# Side-chain substitutions in a minibinder against a bacterial HU family DNA-binding protein

Target, the HU family DNA-binding protein: MNKAELVAAVAQKAGISKAVAEKALKGVVDAISEALARGESVSLVGFGSFSVQQRAARKGRNPRTGARITIPARKVPKFSPGKTLKDLVAGQKKAVPKKGGATKKGKK

Starting binder: SNYSEEVAKIYEEYVQELEELKKKYGKNNPILEAILQLFMAFIMEVMEKYKDNPEKMKLFAEFFRQIVDTLKDLLNQ

In silico complex, binder last:
């Protein structure tokens, strides 16, 4: 599946035109990236969260002089997959239904 | 070589890694294929958006490394 096919799938699922679906896809990406650039988080329940984690300040050394320095705290973006995404991936690897799919009501 | 070119090359490598996952795991799973394509598009949009901001390009490169590794771990378990 390429980008054009993804846009078509979104359009079909949402009942909207491909042009509207393409704008929506770009808008989602832009909104998430802008939020992360501001240090904000985005949570998509079931899919995952895009967050910014705080790395604590810590002690270090200047490698040039050996002097003790404080390495400042910083913010690091992170994606954490949600349960639905994890289940989708796990289902893809091992949850293929048995042949027939029937319960034990009778033999083939 | 130019710092911006070096970071852009890293983004292209991430897209290539996701393309390989899509080839390996995405056949016969159109939802997974769509998710991988979404992340590839995300990487490319961020690269274009912040191409003139080396600090943000570096920040998001670390972020995308973590995303690619996370998806590999989910698919390879």
């Amino acid at each position: 599946m390429n980008k054009a096919e993804l846009v078509a799938a979104v359009a079909q699922k949402a009942g909207i035109s491909k042009a509207v679906a393409e704008k929506a896809l770009k808008g989602v990406v832009d909104a998430i990236s802008e939020a992360l650039a501001r240090g904000e988080s985005v949570s998509l329940v079931g899919f995952g969260s895009f967050s910014v984690q705080q790395r604590a300040a810590r002690k270090g050394r200047n490698p040039r002089t050996g002097a003790r320095i404080t390495i400042p705290a910083r913010k690091v973006p992170k994606f954490s997959p949600g349960k639905t995404l994890k289940d989708l991936v796990a289902g893809q690897k091992k949850a293929v239904p048995k042949k027939g799919g029937a319960t034990k009501k009778g033999k083939k | 070589s130019n710092y911006s070119e070096e970071v852009a090359k890293i983004y292209e490598e991430y897209v290539q890694e996701l393309e390989e996952l899509k080839k390996k795991y995405g056949k016969n799973n159109p939802i997974l294929e769509a998710i991988l394509q979404l992340f590839m598009a995300f990487i490319m949009e961020v690269m274009e958006k912040y191409k003139d901001n080396p600090e943000k390009m570096k920040l998001f490169a670390e972020f995308f490394r973590q995303i690619v590794d996370t998806l590999k771990d989910l698919l390879n378990q």

All structures and changes in binding described here come from computation, not from measurement.

## 1. p.Glu62Asp

For the p.Glu62Asp variant, binding to the target probably stays about the same. Glu62, in the binder's third helix, forms a salt bridge with target Arg74. Aspartate keeps the charge but is one methylene shorter, and it makes no lasting contact. Elsewhere, binder Asn29 gains a hydrogen bond to target Gln92, and binder Leu38 meets target Phe47. Either the salt bridge contributes little or these gains offset it. The starting sequence remains the working design.

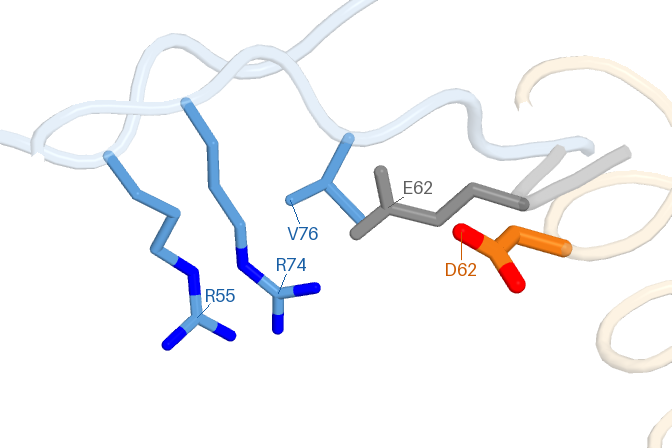
The p.Glu62Asp site, with the old side chain in gray, the new one in orange, and target Arg55, Arg74 and Val76 in blue. In every panel, a dashed line is a polar contact in that particular model; the description keeps to bonds found in a majority of the models.

## 2. p.Glu33Pro/p.Phe39Met/p.Lys49Tyr

With p.Glu33Pro/p.Phe39Met/p.Lys49Tyr, predicted target engagement falls below that of the working design. All three positions lie in the binder's second helix. Glu33 hydrogen-bonds to the backbone of target Met1, Phe39 rests against target Phe47, Phe50 and Phe79, and Lys49 pairs with target Glu34. The substitutions remove both charges and an aromatic ring, and proline may also distort the helix. The variant cannot be placed reliably on the target, so its contacts are unknown, and it is set aside.

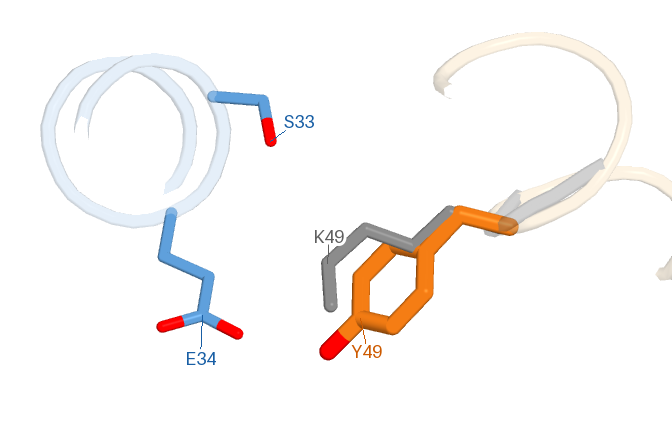
The p.Lys49Tyr site beside target Ser33 and Glu34, with the variant superimposed on the working design's pose.

## 3. p.Phe42His

If p.Phe42His is applied to the binder, binding is expected to go down. Phe42 projects from the second helix onto a nonpolar patch formed by target Val29, Ile32 and Phe50. Histidine is also a flat ring, but it is smaller, and its nitrogens need hydrogen-bonding partners that these side chains cannot supply. This single substitution leaves the binding mode uncertain, which suggests that the patch needs a hydrophobic partner. Phe42 stays.

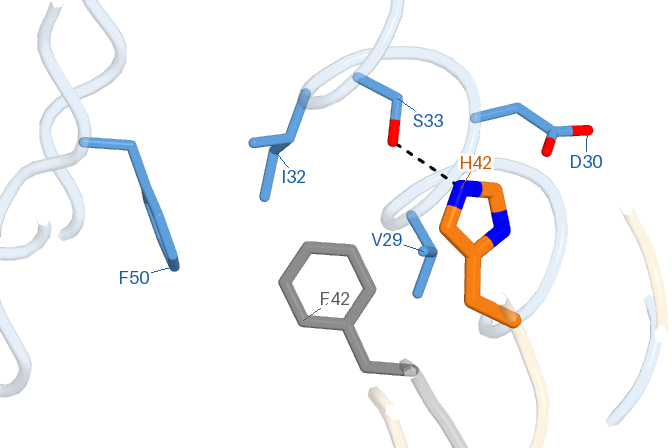
The p.Phe42His site with target Val29, Asp30, Ile32, Ser33 and Phe50.

## 4. p.Tyr25Met/p.Lys56Phe/p.Leu59Ala

Modeling suggests that p.Tyr25Met/p.Lys56Phe/p.Leu59Ala loosens binding relative to the working design. Tyr25, in the binder's first helix, only grazes target Gln92. In the third helix, Lys56 lies against target Ala37, and Leu59 just reaches target Lys75 and Pro77. These modest contacts do not readily explain why no dependable complex emerges. The substitutions might disturb the binder's own helical packing, but their effects cannot be separated. None is kept.

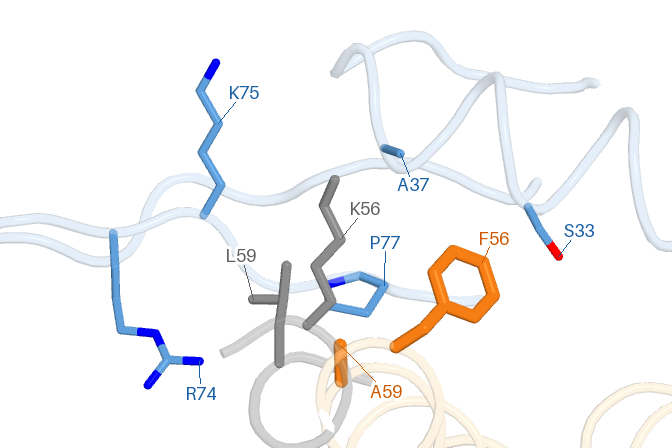
The p.Leu59Ala and p.Lys56Phe sites with target Ser33, Ala37, Arg74, Lys75 and Pro77.

## 5. p.Leu59Tyr

Predicted engagement of the target by the p.Leu59Tyr variant intensifies greatly. Where leucine only brushes the target, the longer tyrosine lies against target Leu36 and Pro77 and hydrogen-bonds to the Leu36 backbone. It thus spans a helix and a strand of the target, probably filling space that leucine leaves open while giving its hydroxyl a partner. Binder Lys49 also gains a salt bridge to target Asp30, although binder Phe39 loses touch with target Phe50. This variant becomes the working design.

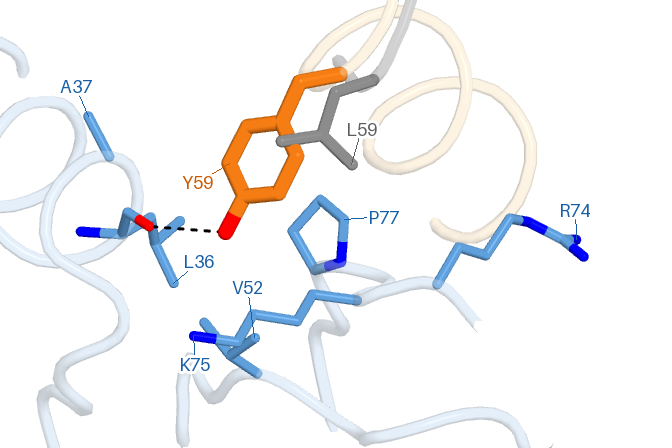
The p.Leu59Tyr site with target Leu36, Ala37, Val52, Arg74, Lys75 and Pro77.

## 6. p.Ile35Tyr/p.Leu38Ser/p.Phe39Glu

The modeled grip of the p.Ile35Tyr/p.Leu38Ser/p.Phe39Glu variant on the target loosens sharply. These positions form a hydrophobic stretch of the binder's second helix: Ile35 meets target Leu85, Leu38 meets target Leu6, and Phe39 meets target Phe47 and Phe79. Serine gives up nonpolar surface, glutamate brings a charge toward aromatic rings, and tyrosine may crowd its site. Any of these could explain the lack of a credible docked structure. The working design is unchanged.

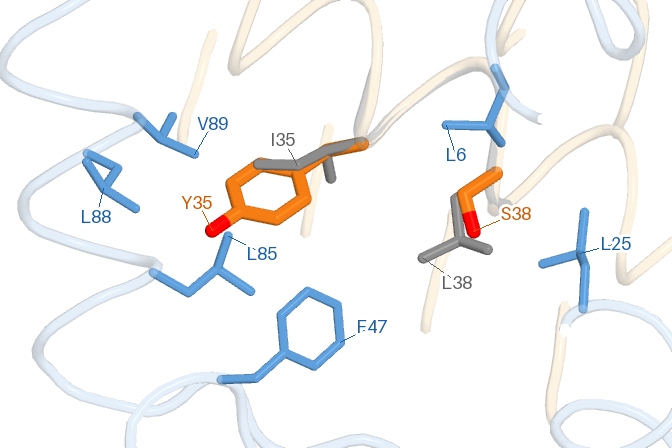
The p.Ile35Tyr and p.Leu38Ser sites, overlaid on the working design's pose, with target Leu6, Leu25, Phe47, Leu85, Leu88 and Val89.

## 7. p.Tyr50Asn/p.Phe60Tyr/p.Phe63Ile

For the p.Tyr50Asn/p.Phe60Tyr/p.Phe63Ile variant, binding probably deteriorates severely. Tyr50, in the binder's second helix, skims target Ser33, Glu34 and Ala37. In the third helix, Phe60 covers target Ser33 and Leu36, while Phe63 sits among target Leu36, Phe50, Pro77, Lys78 and Phe79. The variant's position on the target is unresolved. An added hydroxyl at 60 may lack a partner, and β-branched isoleucine may fit poorly at 63, but neither is tested alone. The variant is dropped.

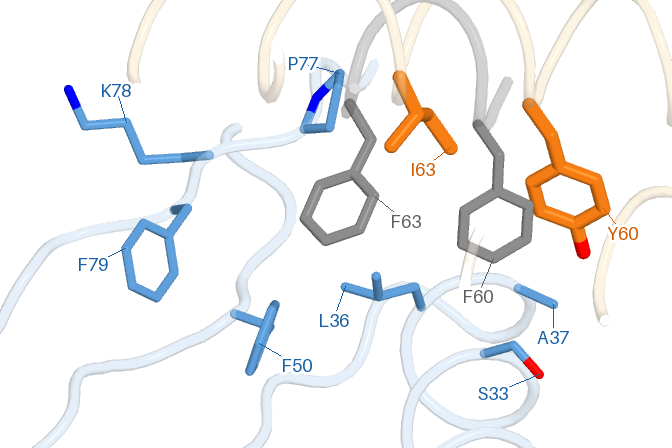
The p.Phe63Ile and p.Phe60Tyr sites with target Ser33, Leu36, Ala37, Phe50 and Pro77 to Phe79.

## 8. p.Gln37Asp/p.Phe39Tyr/p.Phe63His

The computed effect of p.Gln37Asp/p.Phe39Tyr/p.Phe63His is a large reduction in target engagement. Binder Gln37 lies along target Asn2, Lys3 and Leu6, which the shorter aspartate may not reach. The other substitutions keep rings at binder positions 39 and 63 but put polar atoms into largely nonpolar surroundings near target Phe79. No trustworthy arrangement is found. The cost of shielding those atoms from water is one plausible cause, and the variant is not retained.

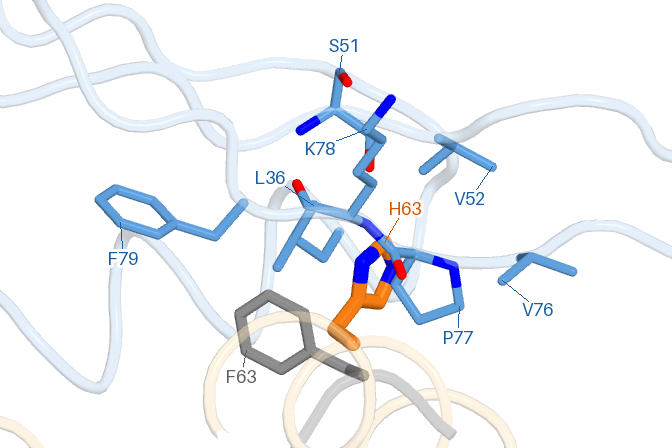
The p.Phe63His site, superimposed on the working design's pose, with target Leu36, Ser51, Val52 and Val76 to Phe79.

## 9. p.Tyr59Phe

If p.Tyr59Phe is applied to the binder, predicted binding drops steeply. Only the hydroxyl is removed. The remaining ring touches target Lys75 and Pro77, but both the hydrogen bond and the packing with target Leu36 disappear. Farther away, binder Glu33 loses its hydrogen bond to target Met1, and binder Ala34 and Gln37 lose contact with target Met1 and Lys3, respectively. New contacts, from binder Tyr50 to target Ser33 and binder Leu74 to target Leu85, do not compensate. The hydroxyl appears to help seat the whole binder, and Tyr59 is kept.

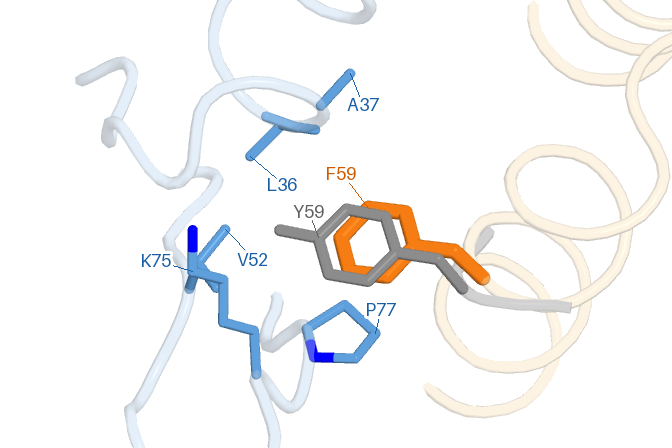
The p.Tyr59Phe site with target Leu36, Ala37, Val52, Lys75 and Pro77.

## 10. p.Asn29Gln/p.Glu33Gly/p.Phe39Pro

Modeling indicates that p.Asn29Gln/p.Glu33Gly/p.Phe39Pro greatly loosens binding. Asn29, in a binder loop, touches target Gln92, and glutamine is a conservative replacement. Glycine, however, removes the side chain that bonds to target Met1, and proline removes the ring facing target Phe47 and Phe79. Both also tend to destabilize helices, so damage to the binder's second helix may explain why no convincing complex forms. The working design stands.

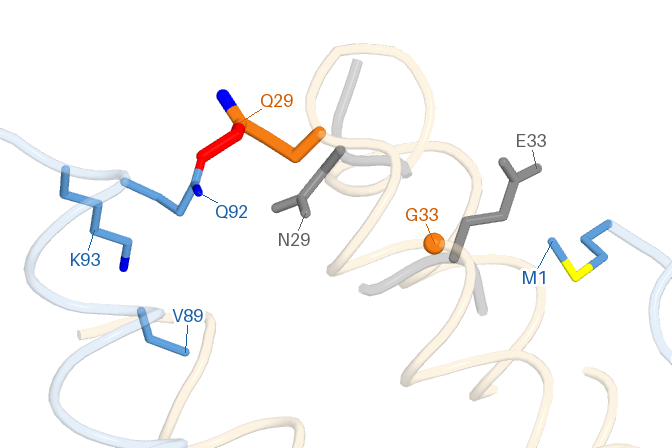
The p.Asn29Gln and p.Glu33Gly sites with target Met1, Val89, Gln92 and Lys93.

## 11. p.Leu38Asn/p.Phe39Arg/p.Lys49Arg

Engagement of the target by the p.Leu38Asn/p.Phe39Arg/p.Lys49Arg variant is predicted to wane dramatically. Arginine at binder position 49 preserves the charge that pairs with target Asp30 and Glu34. The other substitutions present an amide to target Leu6 and a positive charge to target Phe47 and Phe79, replacing hydrophobic partners. They are the likelier causes, although the variant has no well-defined placement to confirm this. It is discarded.

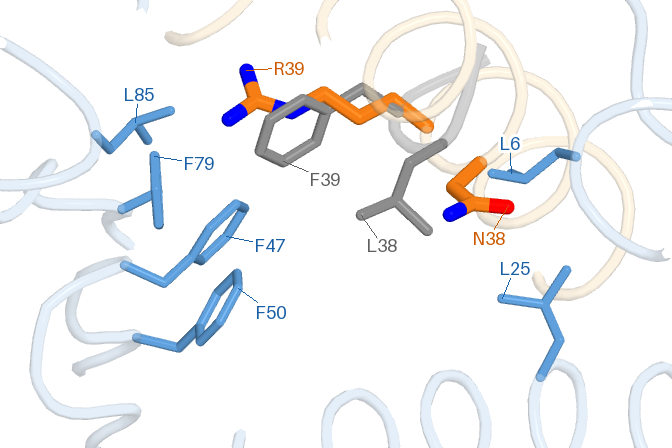
The p.Leu38Asn and p.Phe39Arg sites, overlaid on the working design's pose, with target Leu6, Leu25, Phe47, Phe50, Phe79 and Leu85.

## 12. p.Glu33Asp/p.Glu45Lys/p.Phe63Tyr

The predicted grip of the p.Glu33Asp/p.Glu45Lys/p.Phe63Tyr variant slackens greatly. Glu45, in the binder's second helix, forms salt bridges with target Lys3 and Lys26, although it also lies near the like-charged target Asp30. Lysine would relieve that repulsion but face the target's lysines instead. Aspartate at binder position 33 may fall short of target Met1, and tyrosine at 63 adds a hydroxyl to a mostly nonpolar site. The docking is too uncertain to distinguish these explanations, and nothing is carried forward.

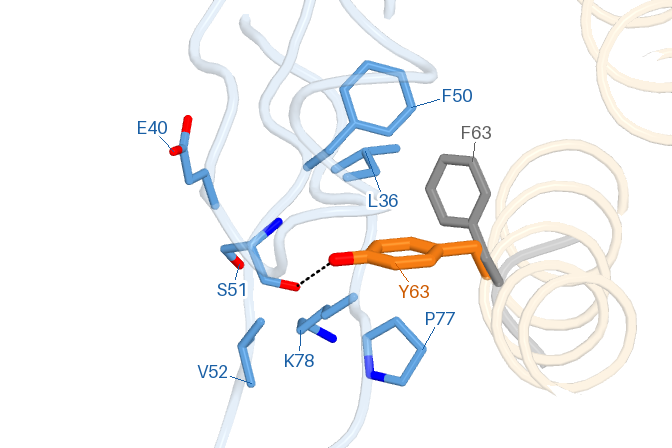
The p.Phe63Tyr site with target Leu36, Glu40, Phe50 to Val52, Pro77 and Lys78.

## 13. p.Ala34Met/p.Glu45Tyr/p.Phe63Leu

For the p.Ala34Met/p.Glu45Tyr/p.Phe63Leu variant, binding probably improves. Binder Met34 touches target Met1, as alanine does, but offers more nonpolar surface. Binder Tyr45 gives up the salt bridges and instead lies against target Lys3, Leu25, Lys26 and Val29. A neutral ring can cover the lysines' hydrocarbon stems without repelling target Asp30. Binder Leu63 loses target Leu36 but retains Phe50 and Pro77 to Phe79, so an aromatic ring is not essential there. Binder Leu38 also gains contact with target Phe47.

The gain cannot be assigned to any one substitution, and all three enter the working design.

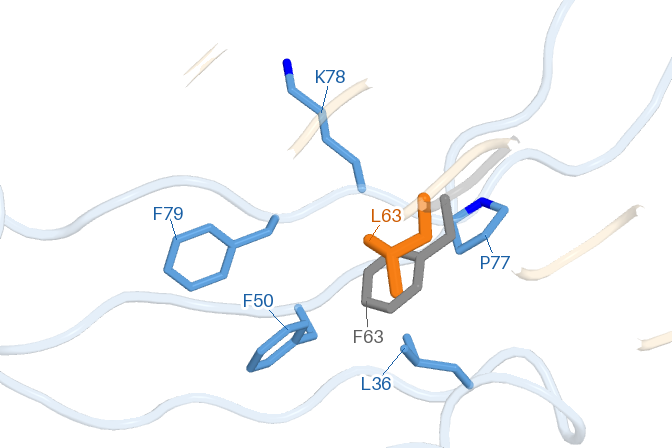
The p.Phe63Leu site with target Leu36, Phe50, Pro77, Lys78 and Phe79.

## 14. p.Phe39Trp/p.Glu62Asp/p.Thr70Arg

With p.Phe39Trp/p.Glu62Asp/p.Thr70Arg, computed target engagement falls far below that of the working design. Tryptophan may be too bulky for the space beside target Phe47 and Phe79. Arginine replaces the compact Thr70, which rests on target Pro81 from the binder's third helix. Binder Glu62 contacts target Arg74 and Val76, but shortening it was tolerated in variant 1, so suspicion falls mainly on the two enlargements. No reliable complex is obtained, and the variant is set aside.

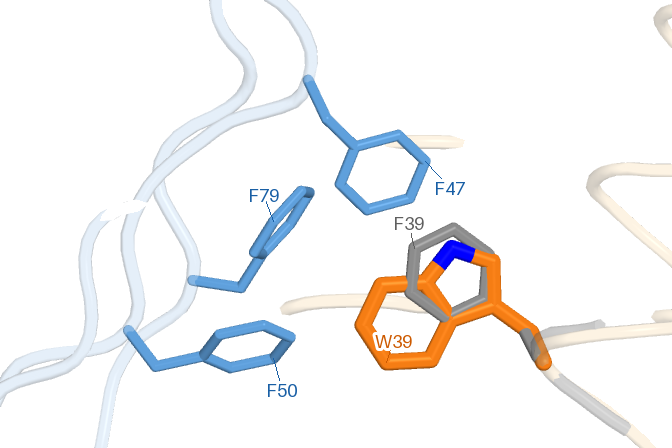
The p.Phe39Trp site, superimposed on the working design's pose, with target Phe47, Phe50 and Phe79.

## 15. p.Glu33Trp

If p.Glu33Trp is applied to the binder, binding is expected to go down sharply. Glu33 both touches target Met1 and hydrogen-bonds to its backbone, whereas tryptophan finds no stable contact. The loss spreads: binder Lys22 no longer bonds to the Met1 backbone, binder Met34 leaves Met1, and binder Gln37 leaves target Asn2. Glutamate therefore seems to help hold the target's N-terminus against several binder residues, a role the bulky indole cannot fill. Glu33 is retained.

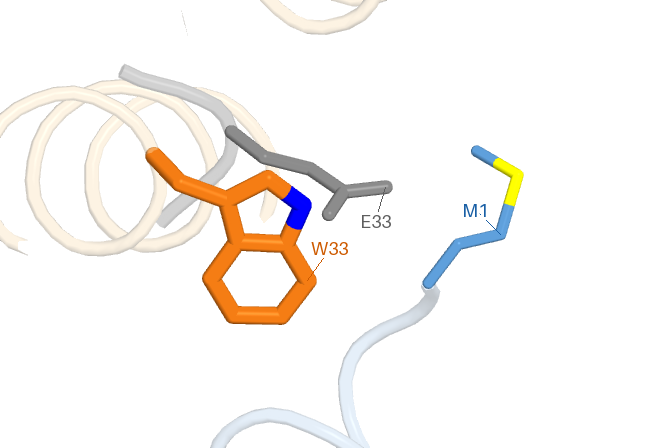
The p.Glu33Trp site with target Met1.

## 16. p.Ile31Gln/p.Glu33Asn/p.Phe60His

The calculations suggest that p.Ile31Gln/p.Glu33Asn/p.Phe60His loosens binding drastically. Ile31, early in the binder's second helix, meets target Leu88, and binder Phe60 covers target Ser33 and Leu36. Glutamine and histidine make both sites more polar. Asparagine at binder position 33 can still form hydrogen bonds, but it lacks the reach and charge that glutamate presents to target Met1. Each change could contribute, and the bound geometry remains undetermined. The working design is kept.

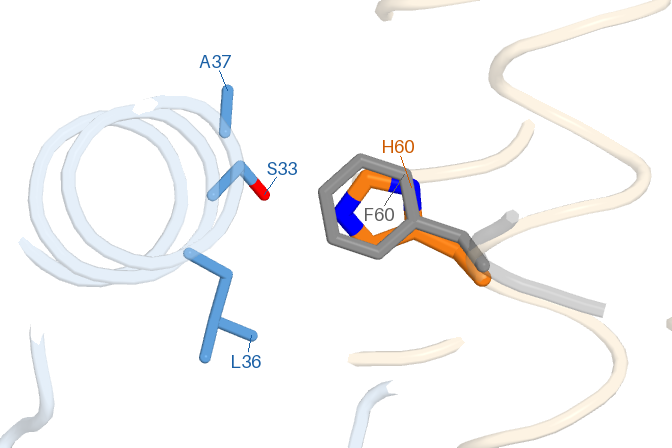
The p.Phe60His site with target Ser33, Leu36 and Ala37.

## 17. p.Asn29Asp/p.Tyr59Thr/p.Glu62Asp

Predicted engagement by the p.Asn29Asp/p.Tyr59Thr/p.Glu62Asp variant weakens greatly. The aspartates add a charge beside target Gln92 and shorten the binder's reach toward target Arg74. Threonine keeps a hydroxyl at binder position 59, but it is probably too short to deliver it to the backbone of target Leu36, and it has no ring to lay against target Pro77. Given variant 9, this is the leading suspect, though the variant yields no dependable structure of the complex. It is not adopted.

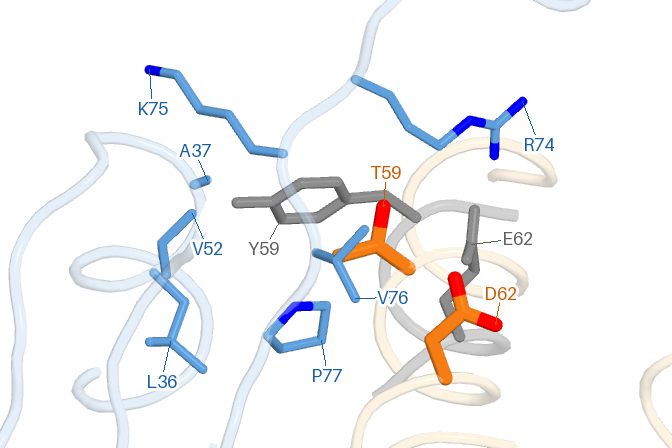
The p.Tyr59Thr and p.Glu62Asp sites with target Leu36, Ala37, Val52 and Arg74 to Pro77.

## 18. p.Asn76Gln

The modeled grip of the p.Asn76Gln variant neither tightens nor loosens appreciably. Asn76, at the end of the binder's third helix, makes only glancing contact with target Lys93, and glutamine makes none that persists. Binder Glu33 stops nestling against target Met1 but keeps its hydrogen bond. Exchanging amides at the rim of the interface apparently matters little, and Asn76 stays.

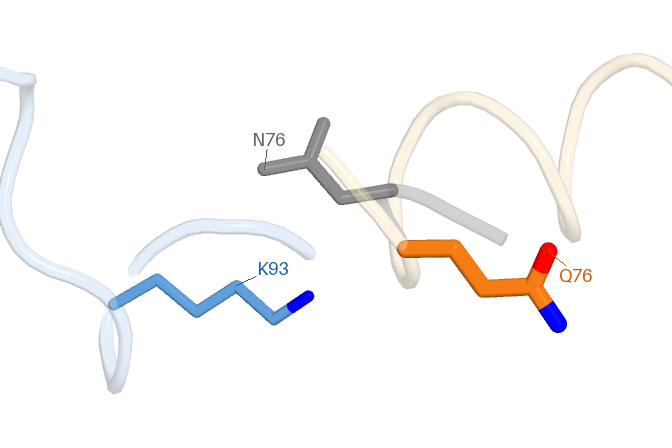
The p.Asn76Gln site with target Lys93.

## 19. p.Gly26Ala/p.Ala41Phe/p.Leu75Val

For the p.Gly26Ala/p.Ala41Phe/p.Leu75Val variant, binding probably strengthens. Ala41, in the binder's second helix, has no lasting target contact, whereas phenylalanine reaches target Lys3, Leu25, Lys26 and Val29. One turn away, binder Tyr45 gives up target Lys3 and Leu25 and now touches and hydrogen-bonds to target Asp30. The two rings appear to share this surface.

Binder loop position 26 stays clear of the target with either residue. In the third helix, Val75 only brushes target Val89, which leucine contacts more fully, and binder Leu32 loses target Gln92. Phe41 is the most plausible source of the gain, but it is not tested alone. All three substitutions are carried forward.

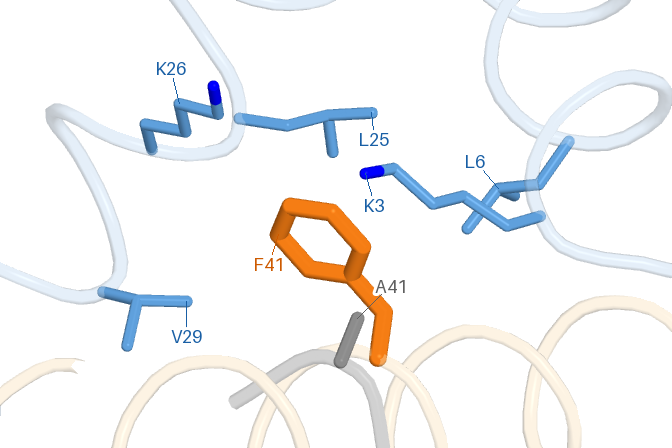
The p.Ala41Phe site with target Lys3, Leu6, Leu25, Lys26 and Val29.

## What the target asks of a binder

Variant 19 is the best design overall. It carries p.Gly26Ala/p.Ala34Met/p.Ala41Phe/p.Glu45Tyr/p.Leu59Tyr/p.Phe63Leu/p.Leu75Val, has a confidently modeled interface, and is predicted to bind far better than the starting binder.

Final binder: SNYSEEVAKIYEEYVQELEELKKKYAKNNPILEMILQLFMFFIMYVMEKYKDNPEKMKYFAELFRQIVDTLKDLVNQ

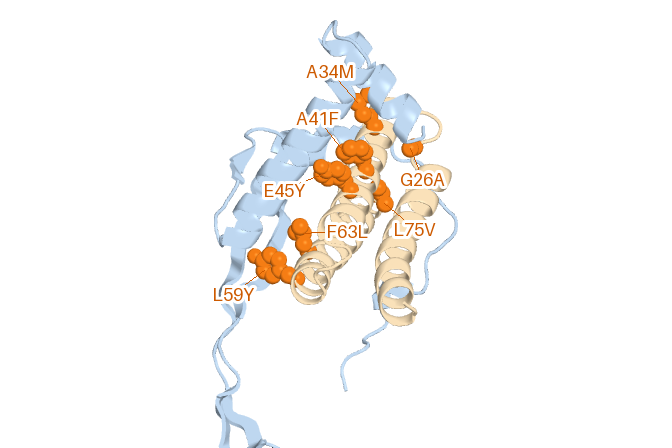
The whole final complex, with the target in pale blue, the binder in pale orange, and side chains that differ from the start as orange spheres.

The predictions favor a broad hydrophobic face built from the binder's second and third helices. Single substitutions give the clearest evidence for three binder positions: tyrosine at 59, with its hydroxyl on the backbone of target Leu36; phenylalanine at 42, against target Val29, Ile32 and Phe50; and glutamate at 33, bonded to target Met1.

Combined substitutions support the rest less directly. They favor aromatic rings at binder positions 41 and 45, over the target surface around Lys26 and Val29, and nonpolar residues at 31, 34, 35, 38, 60 and 63, with leucine sufficient at 63. Every variant that replaces binder Phe39, opposite target Phe47 and Phe79, fares worse, though always in company with other changes. At the edge, binder Lys49 complements target Asp30 and Glu34, while positions 62 and 76 tolerate conservative exchanges.

The predictions argue against polar or charged groups on the hydrophobic face, proline or glycine in the second helix, and replacements that lose the backbone hydrogen bonds made by binder Glu33 and Tyr59.